# Designing a minibinder against FlgN

The target was the bacterial flagellar protein FlgN.

Target sequence: MPEMLKPMRESIEREFERFQQMLRAQAELYRTLIGLAKKQAQKIAEKHIDGFIGVLEEKRTILQEIESIEVSSAPLRDAWESRSQLADEETRRRVRGLVDEIRRLLEELLELESNSQSELGHAKDLVEEQLRQVNAGPDAMRSYKGPVQCKPRFMNEIG

Starting binder: ERERELERERERDTEDRERRMYPFLQFAYRFIREAVAEEDDDDDDDGRRRSIRGIIDAAEAFQRGLLFFVRFSLSEWLDDDDD

This is the structural model for those sequences.
Amino acid sequence: MPEMLKPMRESIEREFERFQQMLRAQAELYRTLIGLAKKQAQKIAEKHIDGFIGVLEEKRTILQEIESIEVSSAPLRDAWESRSQLADEETRRRVRGLVDEIRRLLEELLELESNSQSELGHAKDLVEEQLRQVNAGPDAMRSYKGPVQCKPRFMNEIG
Amino acid sequence: ERERELERERERDTEDRERRMYPFLQFAYRFIREAVAEEDDDDDDDGRRRSIRGIIDAAEAFQRGLLFFVRFSLSEWLDDDDD
């Protein structure tokens, strides 16, 4: 099978090990993002703008780390895509397990961030409504609650 | 016409597409930093409301970029080794 000589085979195996290390590091960063996404949902629910900004800054830092790993792991990923059939069964099983975990983390992150996007959309609408009322100040919207739609959205405490 | 929209052979989901999405996220984050810096100046209620709206706008853009990045990443991992 390995018509490749043993030096090249050892080099390939080392690349596969580094790829696994990069997958583990990447999974850890996604776990951190999930924690931040949950924290952000809490800050939005609390209408805590300073905390919300802080979470966004933490996410940016983690995303920079993810970018760095993706850049440095691109050759390792390409090598895996081209040569995974040369890996033994144990290595393929470990990589598949790591990929499955990363996929699960990304699916969870997608759901959390989709919910946050919806909450931010609502917050944006409330702020724009408040700004509109200020600009139309002369417009007797003093009782702007008019329709008694006072069911507070979380923007009620932001503003 | 629509091929314009799909002319994205440059930007589609190939080689460095995810890298293009990351620079977008960095631009959105820069917006957040500017909004935060403006909030330091609290002399003015209109300024504060404008800063809050700016922060929410930037965060919304950040969320969109992040969602696209996550979906793109999922797509990459699903295709890779499904044999």

The structures and binding effects described here, however plausible, were computed and not measured.

## The binder's helices and tail

In round 1, Y22H+E76V left predicted binding about the same. Binder helix 1 traded a tyrosine for histidine and helix 2 lost a negative charge, but neither this variant nor the start could be placed reliably on FlgN.

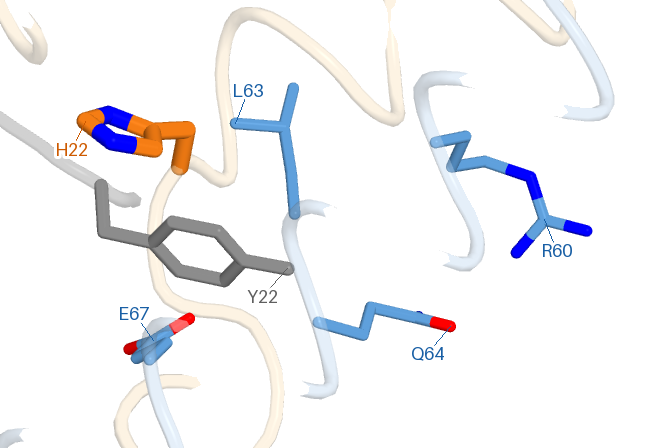
Y22H near target R60, L63, Q64 and E67, with the old side chain gray, the new one orange and target residues blue. Throughout, dashed lines are the polar contacts of just the one model drawn; only those that persist from model to model count as bonds in the text.

Round 2, Y22L+L74I, made no appreciable predicted difference. The binder's placement stayed uncertain, leaving no contacts to interpret.

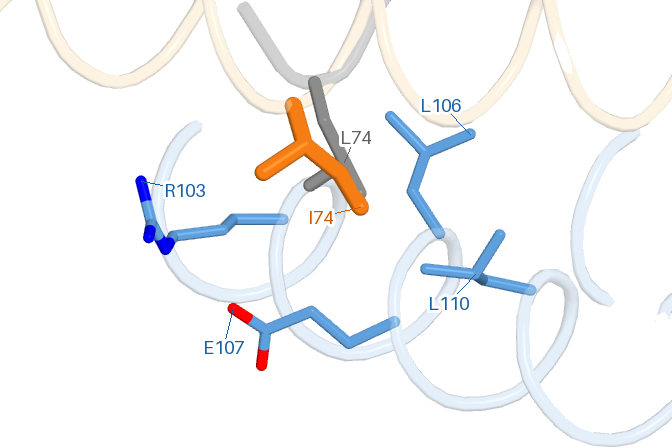
L74I near target R103, L106, E107 and L110.

In round 3, V70M+W77S was disfavored by the calculation, and the start was retained. Helix 2 lost a large aromatic side chain, but without a dependable pose the cause was unclear.

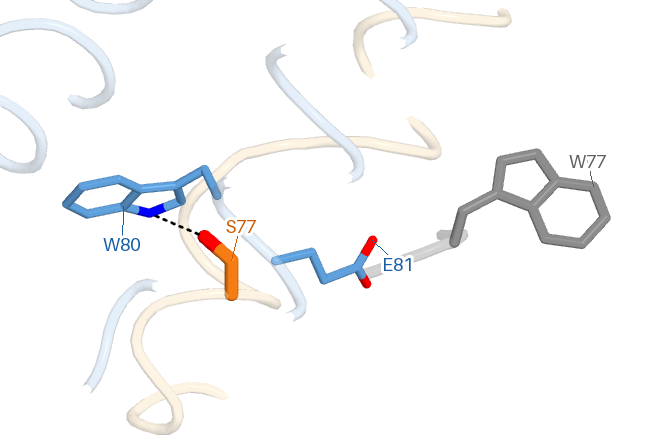
W77S near target W80 and E81, with the old binder laid onto the new pose.

Round 4, R64Q+D83V, was predicted to improve binding and became the best design so far. A defined pose emerged, with binder Q64 grazing target Q117 and V83, in the tail, making no lasting contact. Both changes removed a charge, but such sparse contacts did not explain the gain.

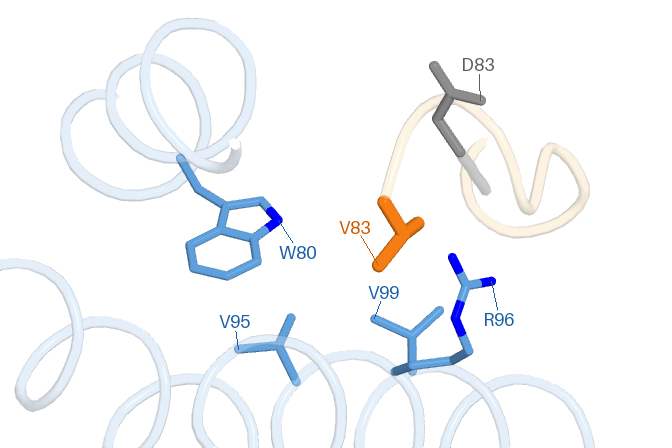
D83V near target W80, V95, R96 and V99, with the old binder laid onto the new pose.

## Along binder helix 2

In round 5, L66T+L74I was predicted to impair binding and was dropped. Binder L66 had rested against target K59, L63 and E113, whereas threonine reached only E113. Binder I74 kept target L106 and L110 but lost E107. Poorer packing probably outweighed new polar contacts, including a salt bridge from binder D81 to target R103.

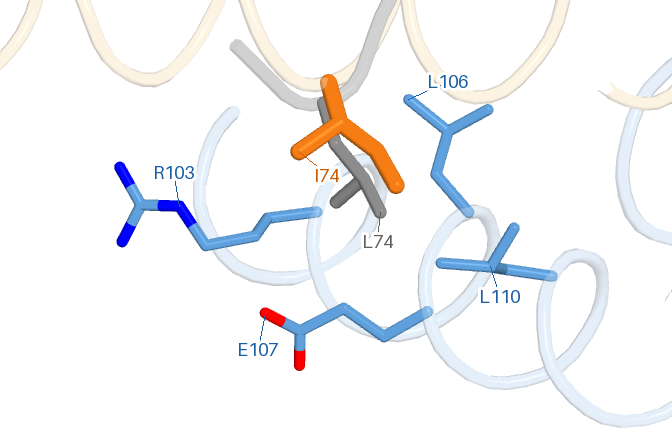
L74I among target R103, L106, E107 and L110.

With D46E+R49L in round 6, the design was predicted to bind more tightly, and both changes were kept. Binder R49 had leaned on target L131, while leucine also covered V127 and Q130, plausibly suiting this largely nonpolar patch. Binder E46 added only glancing contacts with target L131 and N135 to an existing one with V134.

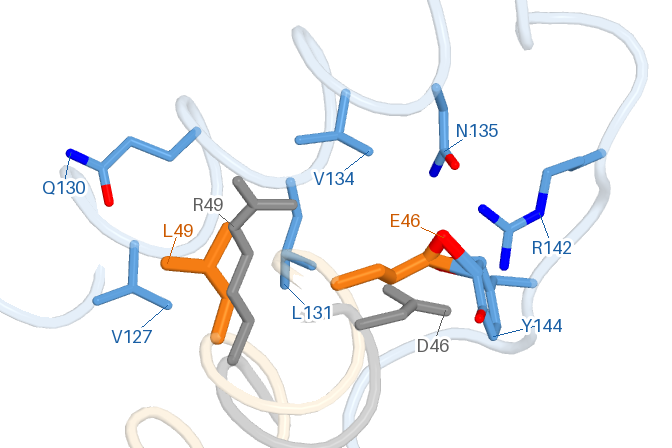
R49L and D46E near target V127, Q130, L131, V134 and N135.

Round 7, E18R+L67I, was predicted to boost binding and was carried forward. Binder position 18 had no stable contact before or after, and I67 kept target E113 and Q117 while losing S114. Binder F31 met target P152, but packing was lost elsewhere, so the contacts offered no clear reason.

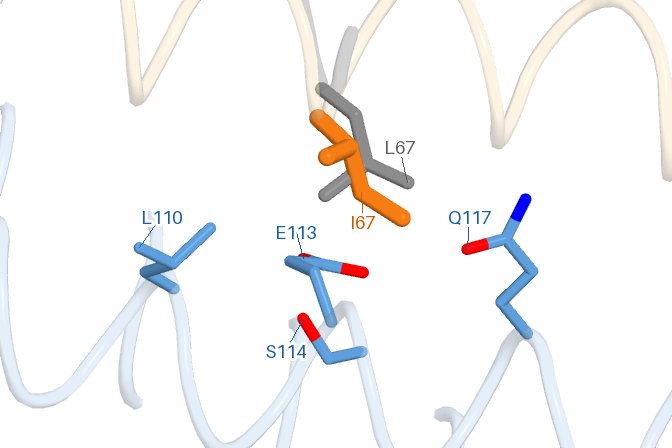
L67I beside target L110, E113, S114 and Q117.

In round 8, I56L+D81S left predicted binding essentially unchanged and was not adopted. Either isomer at binder position 56 lay against target A123 and K124, suggesting tolerance of both shapes. Binder position 81 merely exchanged a faint contact with target R96 for one with R103.

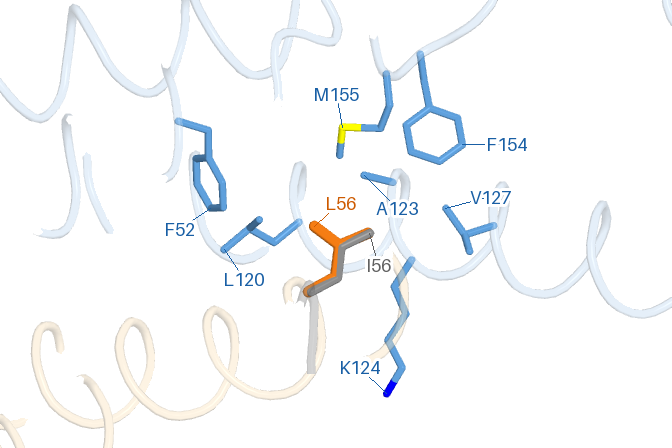
I56L near target F52, L120, A123, K124 and V127.

## Aromatic and aliphatic contacts across both helices

Round 9, Y29H+W77M, gave weaker predicted binding and was discarded. Histidine lost binder Y29's packing against target L56 and its hydrogen bond to E57. Methionine kept target V99 and I102 but lost several of the tryptophan's partners, including L23, Q26 and L106. Smaller side chains may have covered these surfaces less well, though the pose also shifted.

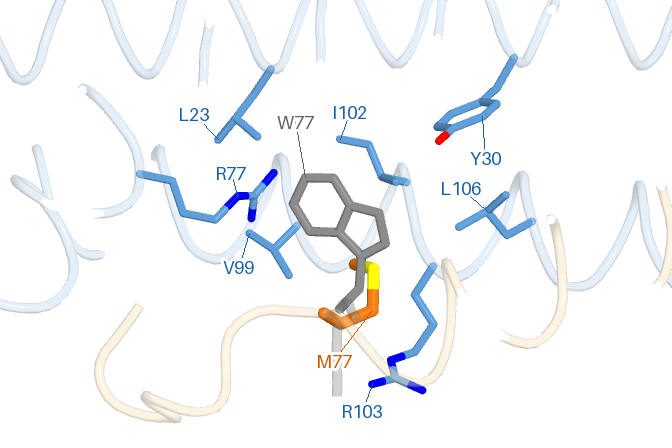
W77M near target L23, V99, I102, R103 and L106.

In round 10, R50M+I52L was neutral in the calculation and was not kept. Binder M50 lay against target L131 as arginine had, while L52 firmed up a marginal contact with target V127 and reached I49. The extra nonpolar contact brought no evident benefit.

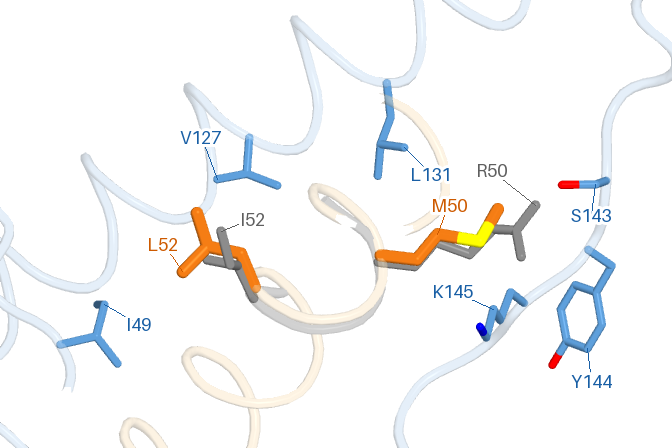
R50M and I52L near target I49, V127 and L131.

Round 11, A59M+I67T, was predicted to diminish binding greatly and was rejected. Binder T67 hydrogen-bonded to target Q117 in place of isoleucine's packing against E113 and Q117. Binder M59 reached target L120 as well as F52, while binder Q63 lost its hydrogen bond to target Q40. Either added bulk at 59 or lost nonpolar surface at 67 could have disturbed this region.

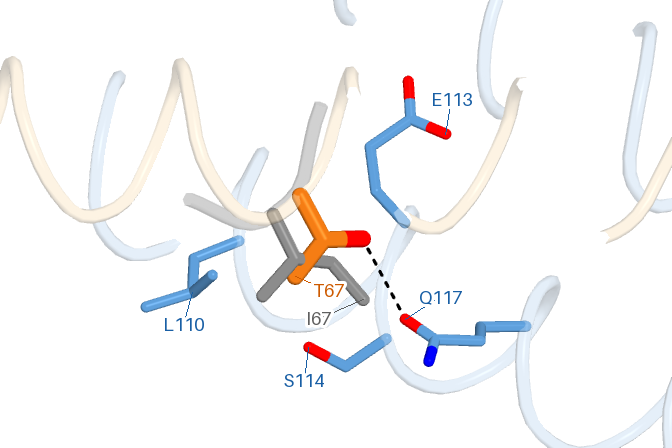
I67T beside target L110, E113, S114 and Q117.

With I32M+F68T in round 12, the design was predicted to bind more weakly and was set aside. Binder M32 sat more firmly against target I53 and L56, but T68 lost phenylalanine's contact with target F154. Binder F24 and F31 also parted from target F154 and P152, respectively, so loosening near the target's C-terminus may have contributed.

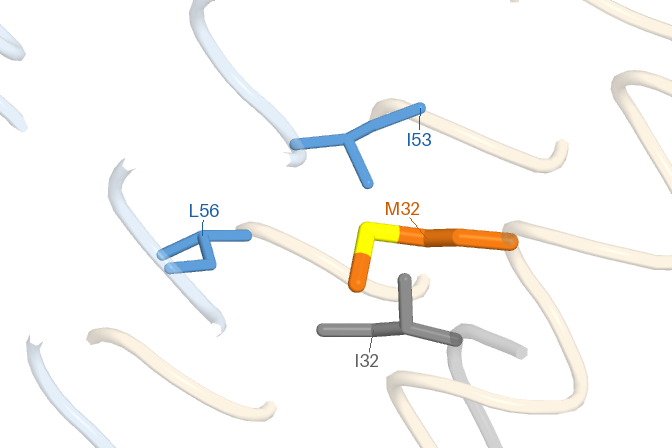
I32M beside target I53 and L56.

## Around target R103, E67 and K124

Round 13, P23K+L78N, was favored by the calculation and became the best design so far. Binder L78 had only brushed target R103, whereas asparagine's amide hydrogen-bonded to it. Binder K23 made no persistent contact, though replacing proline may have steadied helix 1, where V36 regained contact with target I53. Either change could have been responsible.

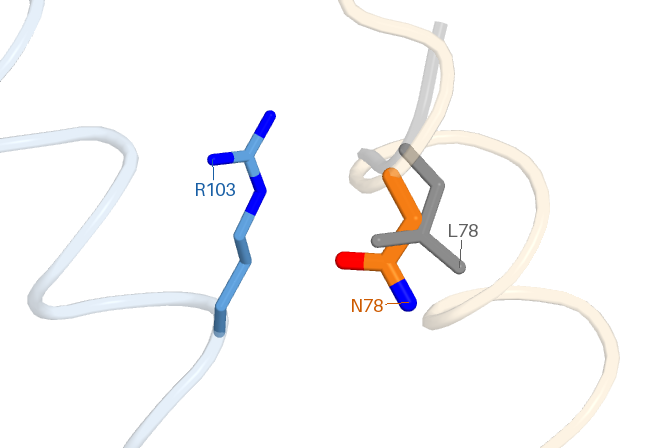
L78N beside target R103.

In round 14, Y22R+Q26Y made predicted binding far weaker and was dropped. Binder R22 formed a salt bridge with target E67 but gave up tyrosine's hydrogen bond to E70. Binder Y26 lost glutamine's contacts with target R60 and Q64, and binder F69 left target Y30 and I66. The new charge pair apparently could not offset losses across both helices.

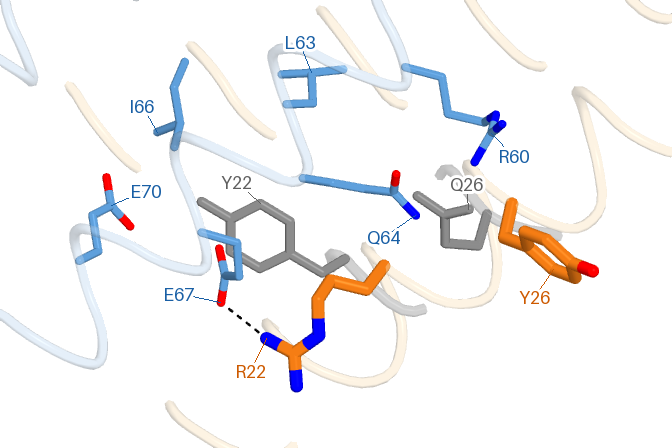
Y22R and Q26Y near target R60, Q64, I66, E67 and E70.

Round 15, E11Y+D57E, had little predicted effect and was not retained. Binder position 11 stayed out of steady contact. Binder D57 had formed a salt bridge with target K124, while the longer glutamate simply lay against that lysine and approached the like-charged target E128. Added packing between binder E60 and target K124 may have compensated.

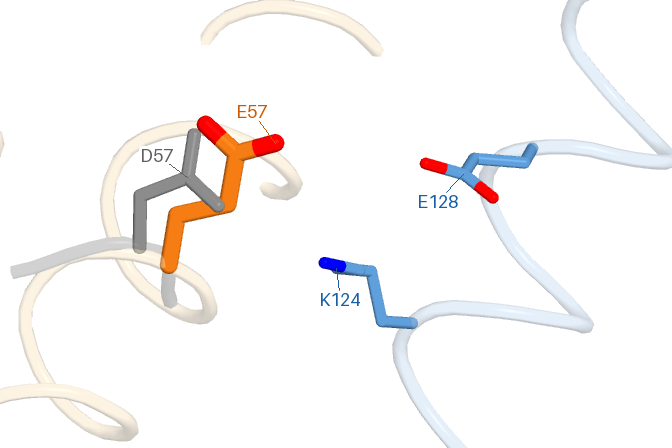
D57E near target K124 and E128.

## The patches around target V99, L106 and L56

In round 16, F68E+W77M left predicted binding about level, and the best design so far stood. Binder F68 now had no regular partner, and glutamate found none. Binder M77 lost target L23 and Q26 but lay against V99, I102 and R103, apparently enough here. This hinted that Y29H mattered more in round 9, although the backgrounds differed.

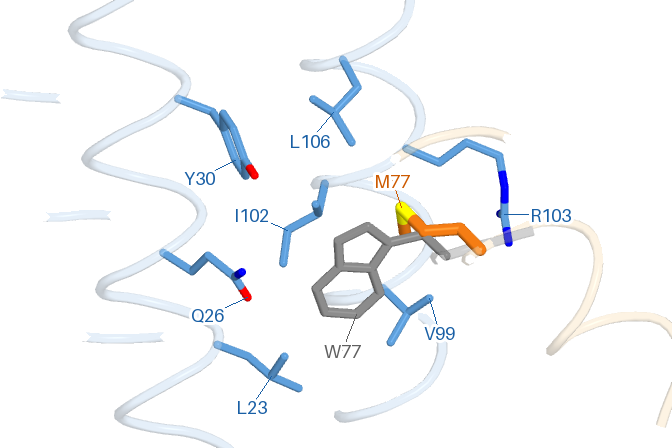
W77M near target L23, Q26, V99, I102 and R103.

Round 17, Y29N+L74S, was predicted to impair binding severely and was rejected. Binder Y29 had spanned target L56, E57 and R60, but asparagine only skimmed R60. Binder L74 had covered target R103, L106 and E107, but serine scarcely reached L106. Small polar side chains probably left both patches underfilled, though their shares could not be separated.

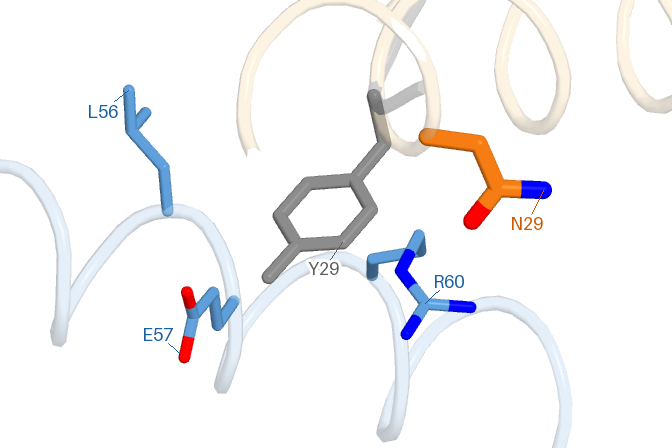
Y29N near target L56, E57 and R60.

## The whole interface

The overall best design came from round 13 and was predicted to bind far more tightly than the start, with a confidently modelled interface. It carried E18R+P23K+D46E+R49L+R64Q+L67I+L78N+D83V.

Final binder: ERERELERERERDTEDRRRRMYKFLQFAYRFIREAVAEEDDDDDDEGRLRSIRGIIDAAEAFQQGLIFFVRFSLSEWNDDDDV

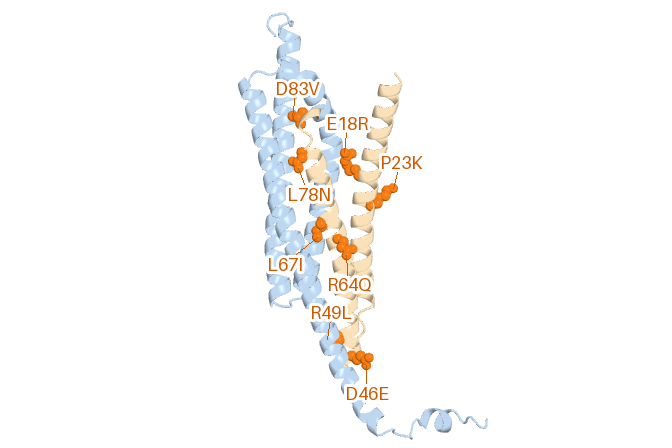
The final complex, with the target pale blue, the binder pale orange and side chains that differ from the start as orange spheres.

The predictions favored a long, largely nonpolar face on binder helix 2. It placed L49 against target V127 and L131, isoleucine or leucine at 56 against target A123 and K124, and L66 and F69 against target L63. Binder I67 met target E113 and Q117, binder V70 and L74 met target L106, and a large hydrophobic residue at binder position 77 covered target V99 and I102.

Polar partners lined this face in the favored model: binder D57 and E60 for target K124, binder Q63 for target Q40 and E113, and binder N78 for target R103. On helix 1, the predictions preferred tyrosines at 22 and 29 and glutamine at 26, facing the target stretch from L56 to E70.

Because changes came in pairs, single-position preferences remained inferences. The calculation disfavored pairs that put smaller or more polar residues at binder positions 29, 66, 67 or 74, or that replaced Y22 and Q26 together. A new hydrogen bond or salt bridge did not rescue predicted binding when the surrounding packing was lost.